Designing a minibinder against phage P2 tail assembly protein E'

A phenylalanine on a loop is the only aromatic residue at this site on tail assembly protein E' of Escherichia phage P2. The rest is mostly helical surface rich in valine, leucine, alanine and glycine, with a short polar stretch. The binder has 86 residues and faces the site with helices 1 and 3. All structures and effects here are computed by comparing predicted interfaces, and none is measured.

Target sequence: MNKENVITLDNPVKRGEQVIEQVTLMKPSAGTLRGVSLAAVANSEVDALIKVLPRMTAPMLTEQEVAALELPDLVALAGKVVGFLVAELGAVTFPKNLSVDDLMADVAVIFHWPPSELYPMSLTELITWREKALRRSGNTNE

Starting binder: SERKAILDTAEEILLRFIRILLKYAIKRGKITEGEADRIYDDMKRMIEGLYEEVFEIMDKISEEEFMEALLEMIKRPFDELKRRLQ

A model of the two together, with the target as the first chain:
Amino acid sequence: MNKENVITLDNPVKRGEQVIEQVTLMKPSAGTLRGVSLAAVANSEVDALIKVLPRMTAPMLTEQEVAALELPDLVALAGKVVGFLVAELGAVTFPKNLSVDDLMADVAVIFHWPPSELYPMSLTELITWREKALRRSGNTNE
Amino acid sequence: SERKAILDTAEEILLRFIRILLKYAIKRGKITEGEADRIYDDMKRMIEGLYEEVFEIMDKISEEEFMEALLEMIKRPFDELKRRLQ
């Protein structure tokens, strides 16, 4: 297993006595996605990238620190952001390949429904409701 | 198809981010507009080639393998752009 989400900075960020040599890109939360839509990030100016990276880095980088990154380091972080966006597209689009139990669990959690209300639904209905639930909650299958 | 829709969207996101990063490189004085245009054209050709590779196999592989192929299609252009902007 490799740490695919860890980026070693060619030019470490210094914060007083602290030196940040590595940054882990975290999967965005529902709150992160609601604050920055896929369309806004995809269509946005450089400022959108500067705004999203603080919400996705551990340790958290400030906007000022992101704006000061050398270009090769910024490119590396941006690549991980795009990776998470595309992974999210798959997670939203491929519900038909999830087991019925997984679909029922997702829908029940999002809508707070007891499982007994889900069992009469067809597989097609469950997939449709899961997609609707995910869009309304702003969450993925985290 | 769903896979084609995701592939097309991934390509669009890739190209938009490459353009954003090149605009930022111009703003910081690291490259000229002419250099950015050349890099963009090279990156676009690379991405289109990677797109075709995924498109050729996408209906022949599992969903998990498709997502792995997409993530590799994303990784390679950013590795190359990083190299060019060093």

Each step mutates the template, meaning the best design so far.

Problem: On binder helix 1, Ile6 touches target Thr93 and Phe94, while Ile20 lies against target Ser44 and Glu45. What do I6L and I20N do?

Solution: Predicted affinity increases, and this becomes the template. Leu6 meets target Leu89 and Phe94, and Asn20 hydrogen-bonds to the target's Ser44 backbone. An amide probably suits that polar stretch, though neither mutation is tested alone.

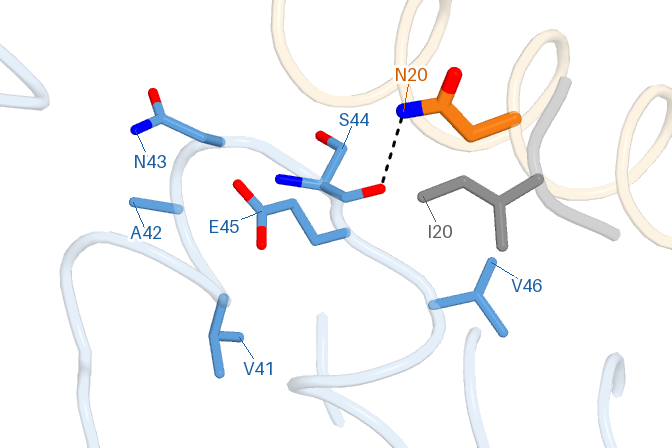
I20N beside target Asn43, Ser44 and Glu45, with the old side chain gray, the new one orange and target residues blue. The close-ups each come from a single predicted structure, whose polar contacts are dashed; only those that persist from model to model count as bonds in the text.

Problem: In helix 1, Ala10 touches target Val86, Arg16 hydrogen-bonds to target Asn43, Phe17 contacts target Ser44, Leu49 and Val82, and Ile18 has no steady partner. What follows from A10V, R16N, F17M and I18A?

Solution: The variant comes out ahead in the prediction, and all four are kept. Val10 and Asn16 retain their partners, Met17 keeps only target Ser44, and Ala18 stays off the interface. These contacts do not explain the gain.

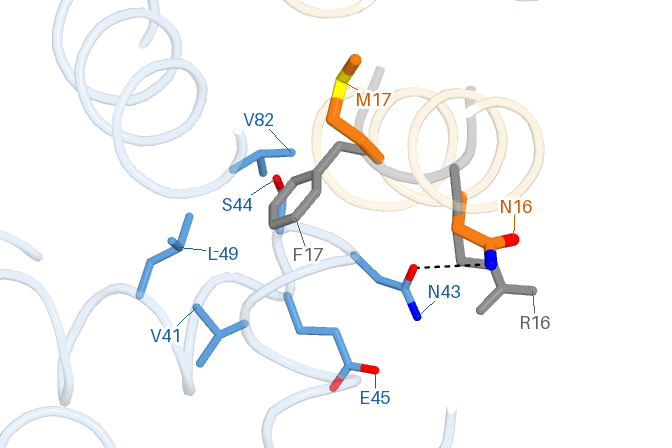
F17M and R16N with target Asn43, Ser44, Leu49 and Val82.

Problem: Binder Ile13 touches target Ala42 and Phe94, and Met17 touches target Ser44. How do I13D and M17F fare?

Solution: The predicted effect is negative, so the template stays. Asp13 forms a salt bridge with target Lys96, and Phe17 touches target Ser44. The charge pair may not repay the lost nonpolar contacts, but either mutation could be responsible.

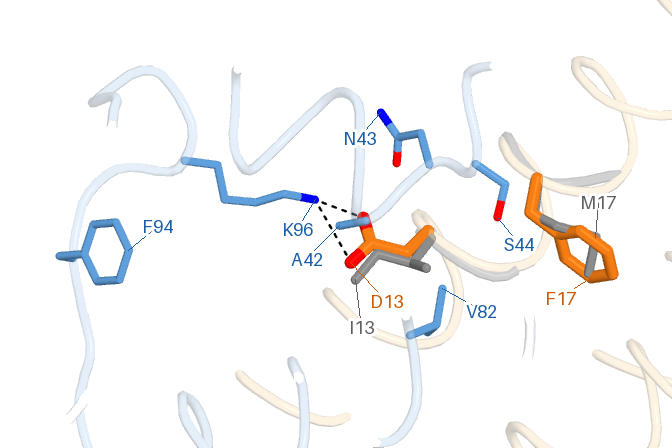
I13D and M17F with target Ala42, Ser44, Phe94 and Lys96.

Problem: Binder Leu21 rests against target Ser44. What does L21Y do?

Solution: Predicted affinity decreases, and leucine stays. Tyr21 additionally reaches target Leu71, Leu74 and Val75, but binder Tyr24 loses target Leu74, and binder Arg28 loses its hydrogen bond to the target's Leu69 backbone. The larger ring seems to displace its neighbours.

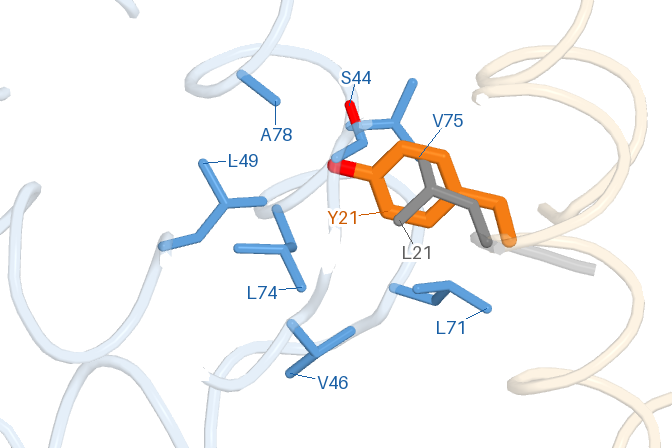
L21Y with target Ser44, Leu71, Leu74 and Val75.

Problem: Glu2, at the start of binder helix 1, only grazes target Ala91. Does E2A matter?

Solution: The predicted effect is positive, and Ala2 joins the template. It merely brushes target Thr93 and Phe94, so the contacts offer no clear reason.

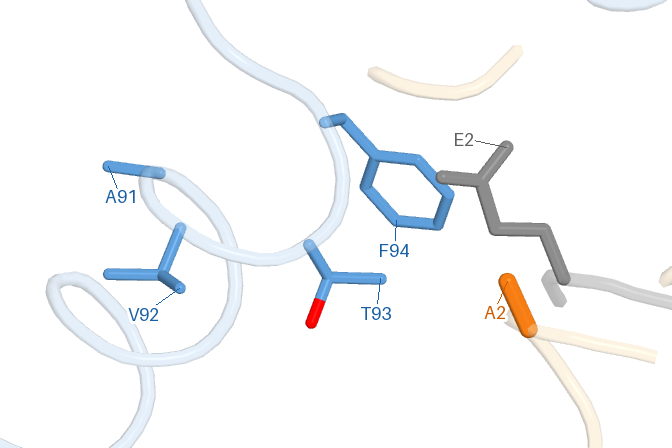
E2A with target Ala91, Thr93 and Phe94.

Problem: On binder helix 3, Met67 spans target Val86, Gly90 and Phe94. What happens with M67T?

Solution: It comes out behind in the prediction and is dropped. Thr67 only skims target Ala87. A short, branched, polar side chain probably cannot cover the nonpolar patch that flexible methionine reaches.

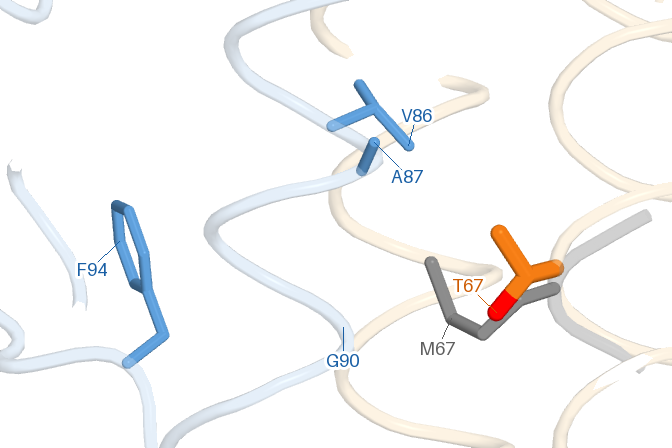
M67T with target Val86, Ala87, Gly90 and Phe94.

Problem: Binder Leu6 grazes the target around Phe94, and Ile13 touches target Ala42. On helix 3, Ile74 meets target Val82 and Val86, and Phe78 covers target Val75, Ala78, Gly79 and Val82. What about L6V, I13W, I74F and F78S?

Solution: Predicted affinity is about the same, and the template stands. Val6 contacts target Leu89, Thr93 and Phe94, Trp13 adds target Val82, Leu85, Val86 and Leu89, and Phe74 adds target Gly79. Ser78 hardly reaches the surface. Gains and losses may cancel, or each may matter little.

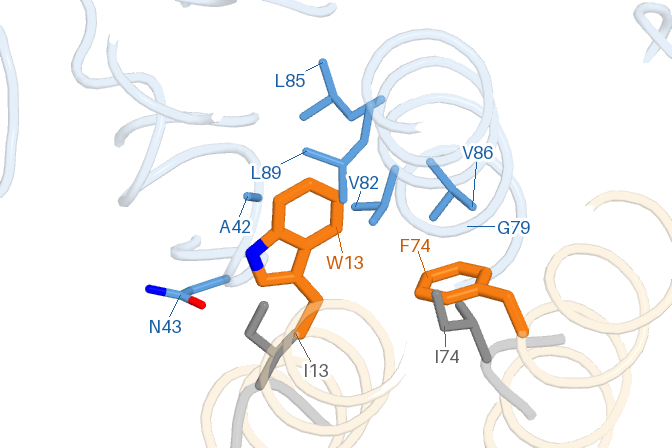
I13W and I74F with target Ala42, Gly79, Val82, Val86 and Leu89.

Problem: Binder Arg3 and Glu63 touch target Phe94, Ala25 grazes target Leu71, and Phe78 covers the patch around target Gly79. What do R3F, A25W, E63L and F78Q bring?

Solution: Predicted affinity decreases sharply, and none is kept. Phe3 and Leu63 retain target Phe94, Trp25 meets target Leu71 and Pro72, and Gln78 meets target Val75, Ala76 and Gly79. Binder Tyr24 and Lys30 both lose target Leu71. Crowding by tryptophan or an amide on nonpolar surface could be to blame.

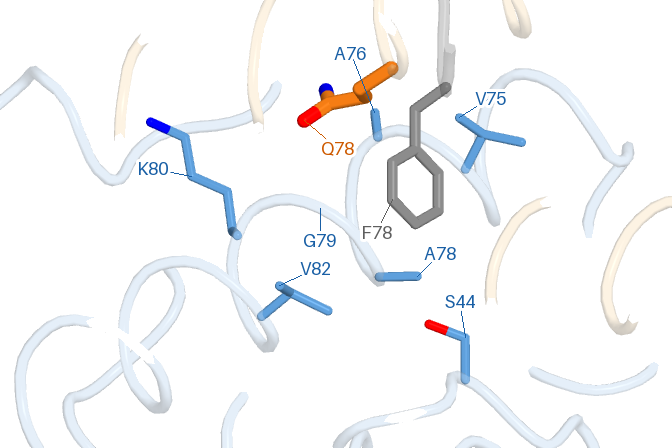
F78Q with target Val75, Ala76, Gly79 and Val82.

Problem: Met43 and Glu52 on binder helix 2 make no lasting target contact. Binder Leu71 touches target Gly83, and Phe78 lies over target Gly79 and its neighbours. How do M43Q, E52G, L71G and F78A fare?

Solution: They come out about level in the prediction and are not adopted. Gln43, Gly52 and Gly71 have no steady partners, and Ala78 just brushes target Val75 and Gly79. The removed contacts appear dispensable in this combination.

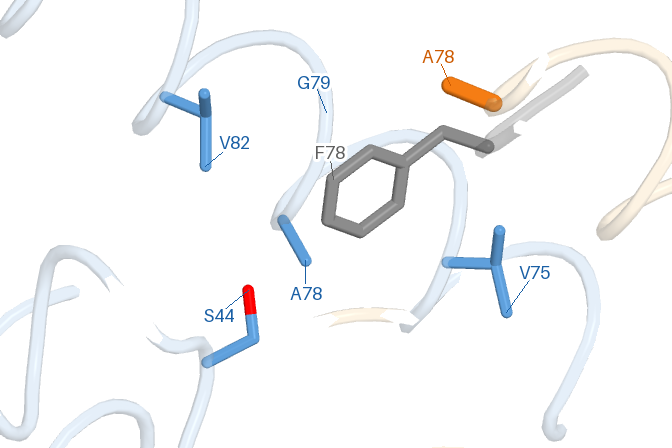
F78A with target Val75, Ala78, Gly79 and Val82.

Problem: Binder Ala2 brushes target Thr93 and Phe94, and Ile13 touches target Ala42. Binder Asn20 now hydrogen-bonds to the target's Asn43 backbone, and Lys82 on helix 3 forms a salt bridge with target Asp10. What follows from A2F, I13T, N20Q and K82F?

Solution: The predicted effect is strongly negative, and the template stays. Phe2 meets target Ala91, while Thr13 makes only glancing contacts. Gln20 touches target Glu45 without the backbone bond, and Phe82 lies against target Asp10 with no charge to offer. Losing both polar links is a plausible cause, though neither is isolated.

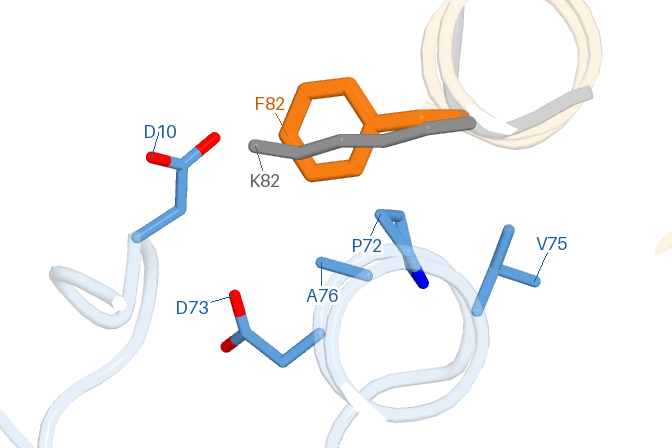
K82F with target Asp10, Pro72, Val75 and Ala76.

Problem: Take those same links, binder Asn20 to target Asn43 and binder Lys82 to target Asp10. What do N20H and K82Y do?

Solution: Predicted affinity hardly changes, and neither is carried forward. His20 keeps the backbone bond, and Tyr82 hydrogen-bonds to target Asp10. This suggests that other side chains can serve if they satisfy the same polar partners.

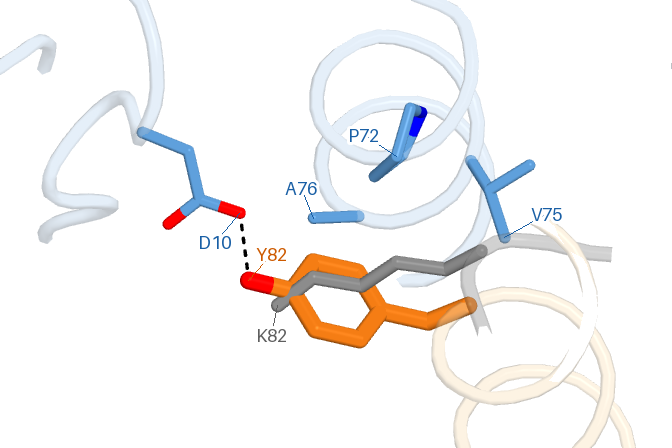
K82Y with target Asp10, Pro72, Val75 and Ala76.

Problem: Binder Arg3 touches target Phe94, and Tyr24 sits against target Val46, Leu71 and Leu74. What happens with R3I and Y24M?

Solution: The pair comes out behind in the prediction and is dropped. Ile3 retains target Phe94, but Met24 misses target Leu74, and nearby binder residues lose contacts along the polar stretch. The tyrosine ring may help seat helix 1, although R3I could contribute.

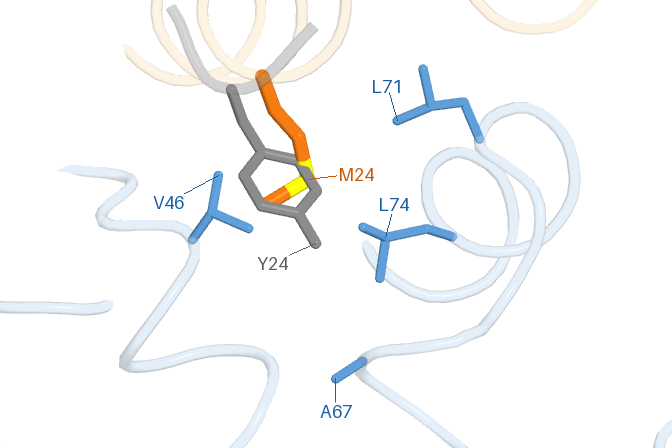
Y24M with target Val46, Leu71 and Leu74.

Problem: Binder Ile13 contacts target Ala42, and Ala25 scarcely reaches target Leu71. How do I13F and A25I compare?

Solution: The predicted effect is probably negative, so the template holds. Phe13 adds target Val86 and Leu89, and Ile25 settles against target Leu71, but binder Lys82 loses target Val75 and Ala76. Extra bulk may shift the end of helix 3.

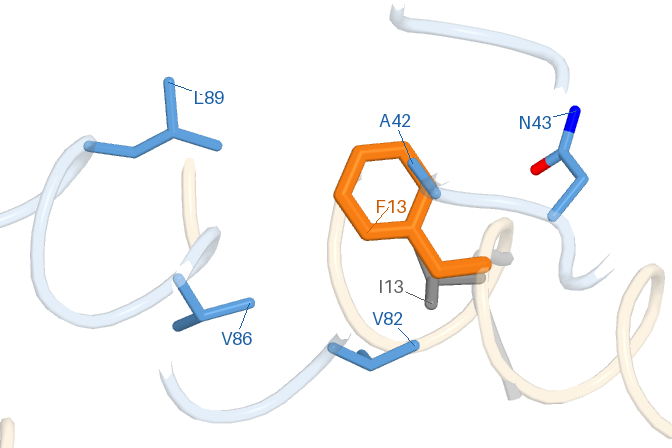
I13F with target Ala42, Val86 and Leu89.

Problem: Binder Asn20 bonds to the target's Asn43 backbone and touches its Glu45. What does N20S do alone?

Solution: It falls far behind in the prediction, and asparagine stays. Ser20 bonds to the target's Ser44 backbone instead, while binder Asn16, Met17 and Leu21 lose packing against target Asn43 or Ser44. The shorter side chain likely changes how helix 1 sits.

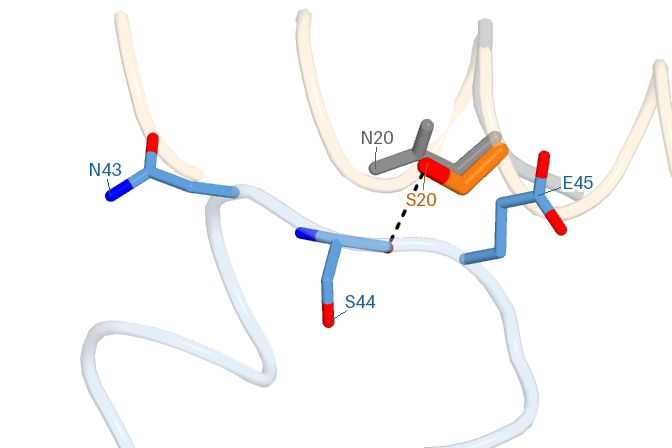
N20S with target Asn43, Ser44 and Glu45.

Problem: Binder Ile13 touches target Ala42, and Lys30, in a binder loop, touches target Leu71. What about I13W and K30I?

Solution: The predicted effect is roughly neutral, leaving the template in place. Trp13 adds target Leu85, Val86 and Leu89, and Ile30 keeps target Leu71. Binder Tyr24 loses target Leu74, which might offset the added coverage.

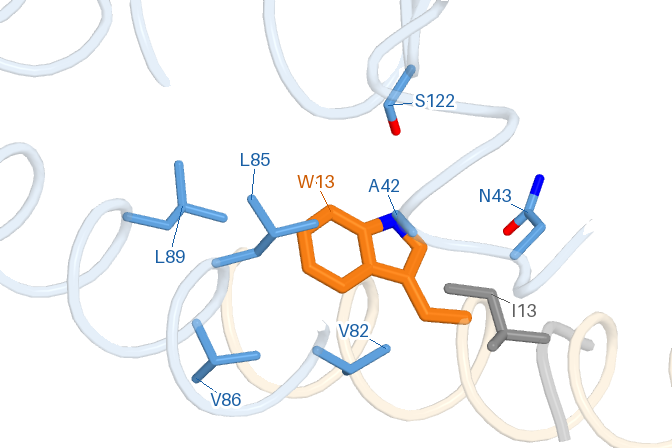
I13W with target Ala42, Leu85, Val86 and Leu89.

Problem: Binder Phe78 covers target Val75, Ala78, Gly79 and Val82. What does F78A do alone?

Solution: Predicted affinity stays about the same, and the template is unchanged. Ala78 only skims target Val75 and Gly79, so the ring apparently contributes less than its contacts suggest.

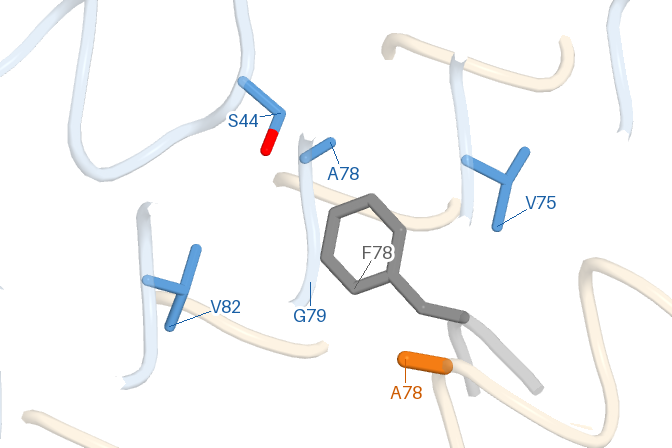
F78A beside target Val75, Ala78, Gly79 and Val82.

Problem: Binder Arg3 and Glu63 contact target Phe94, Glu52 has no steady partner, and Phe78 covers the patch just described. How do R3K, E52G, E63D and F78A fare?

Solution: The variant comes out about level in the prediction and is not kept. Lys3 and Asp63 still touch target Phe94, Gly52 remains off the interface, and Ala78 makes faint contact. Preserving both charge and partner at positions 3 and 63 may explain the tolerance.

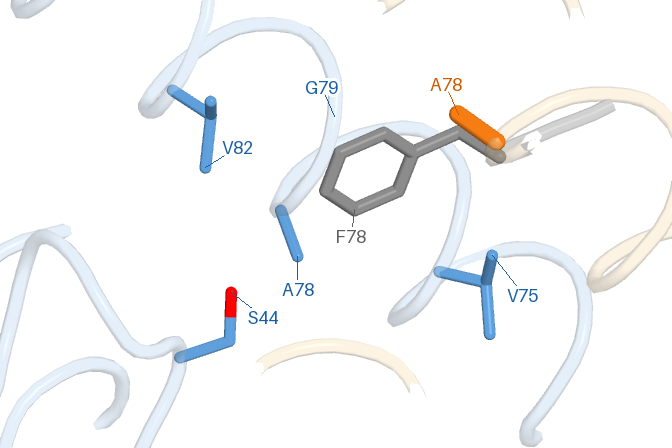
F78A with target Ser44, Val75, Gly79 and Val82.

The best design is the template from step 5, carrying E2A, I6L, A10V, R16N, F17M, I18A and I20N. It comes out far ahead of the start in the prediction, with a confidently modelled interface.

Final binder: SARKALLDTVEEILLNMARNLLKYAIKRGKITEGEADRIYDDMKRMIEGLYEEVFEIMDKISEEEFMEALLEMIKRPFDELKRRLQ

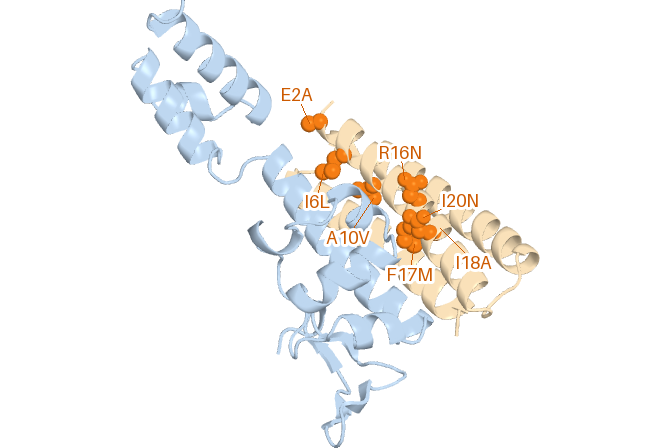
The whole final complex, with the target pale blue, the binder pale orange and side chains that differ from the start as orange spheres.

The predictions favor a binder that joins nonpolar coverage to well-placed polar links. The clearest cases are binder position 20, where asparagine, or apparently histidine, reaches the target's Asn43 backbone, and position 67, where long, nonpolar methionine spans target Val86, Gly90 and Phe94. Combined mutations also point to tyrosine at 24 against target Val46, Leu71 and Leu74, a nonpolar residue at 13, and a salt bridge or hydrogen bond from 82 to target Asp10.

The predictions disfavor serine at binder position 20, threonine at 67 and tyrosine at 21, and less certainly bulk at 25. More contact is not reliably better: variants with large rings at 13 bring no predicted gain, and position 78 can shrink to alanine with little predicted change.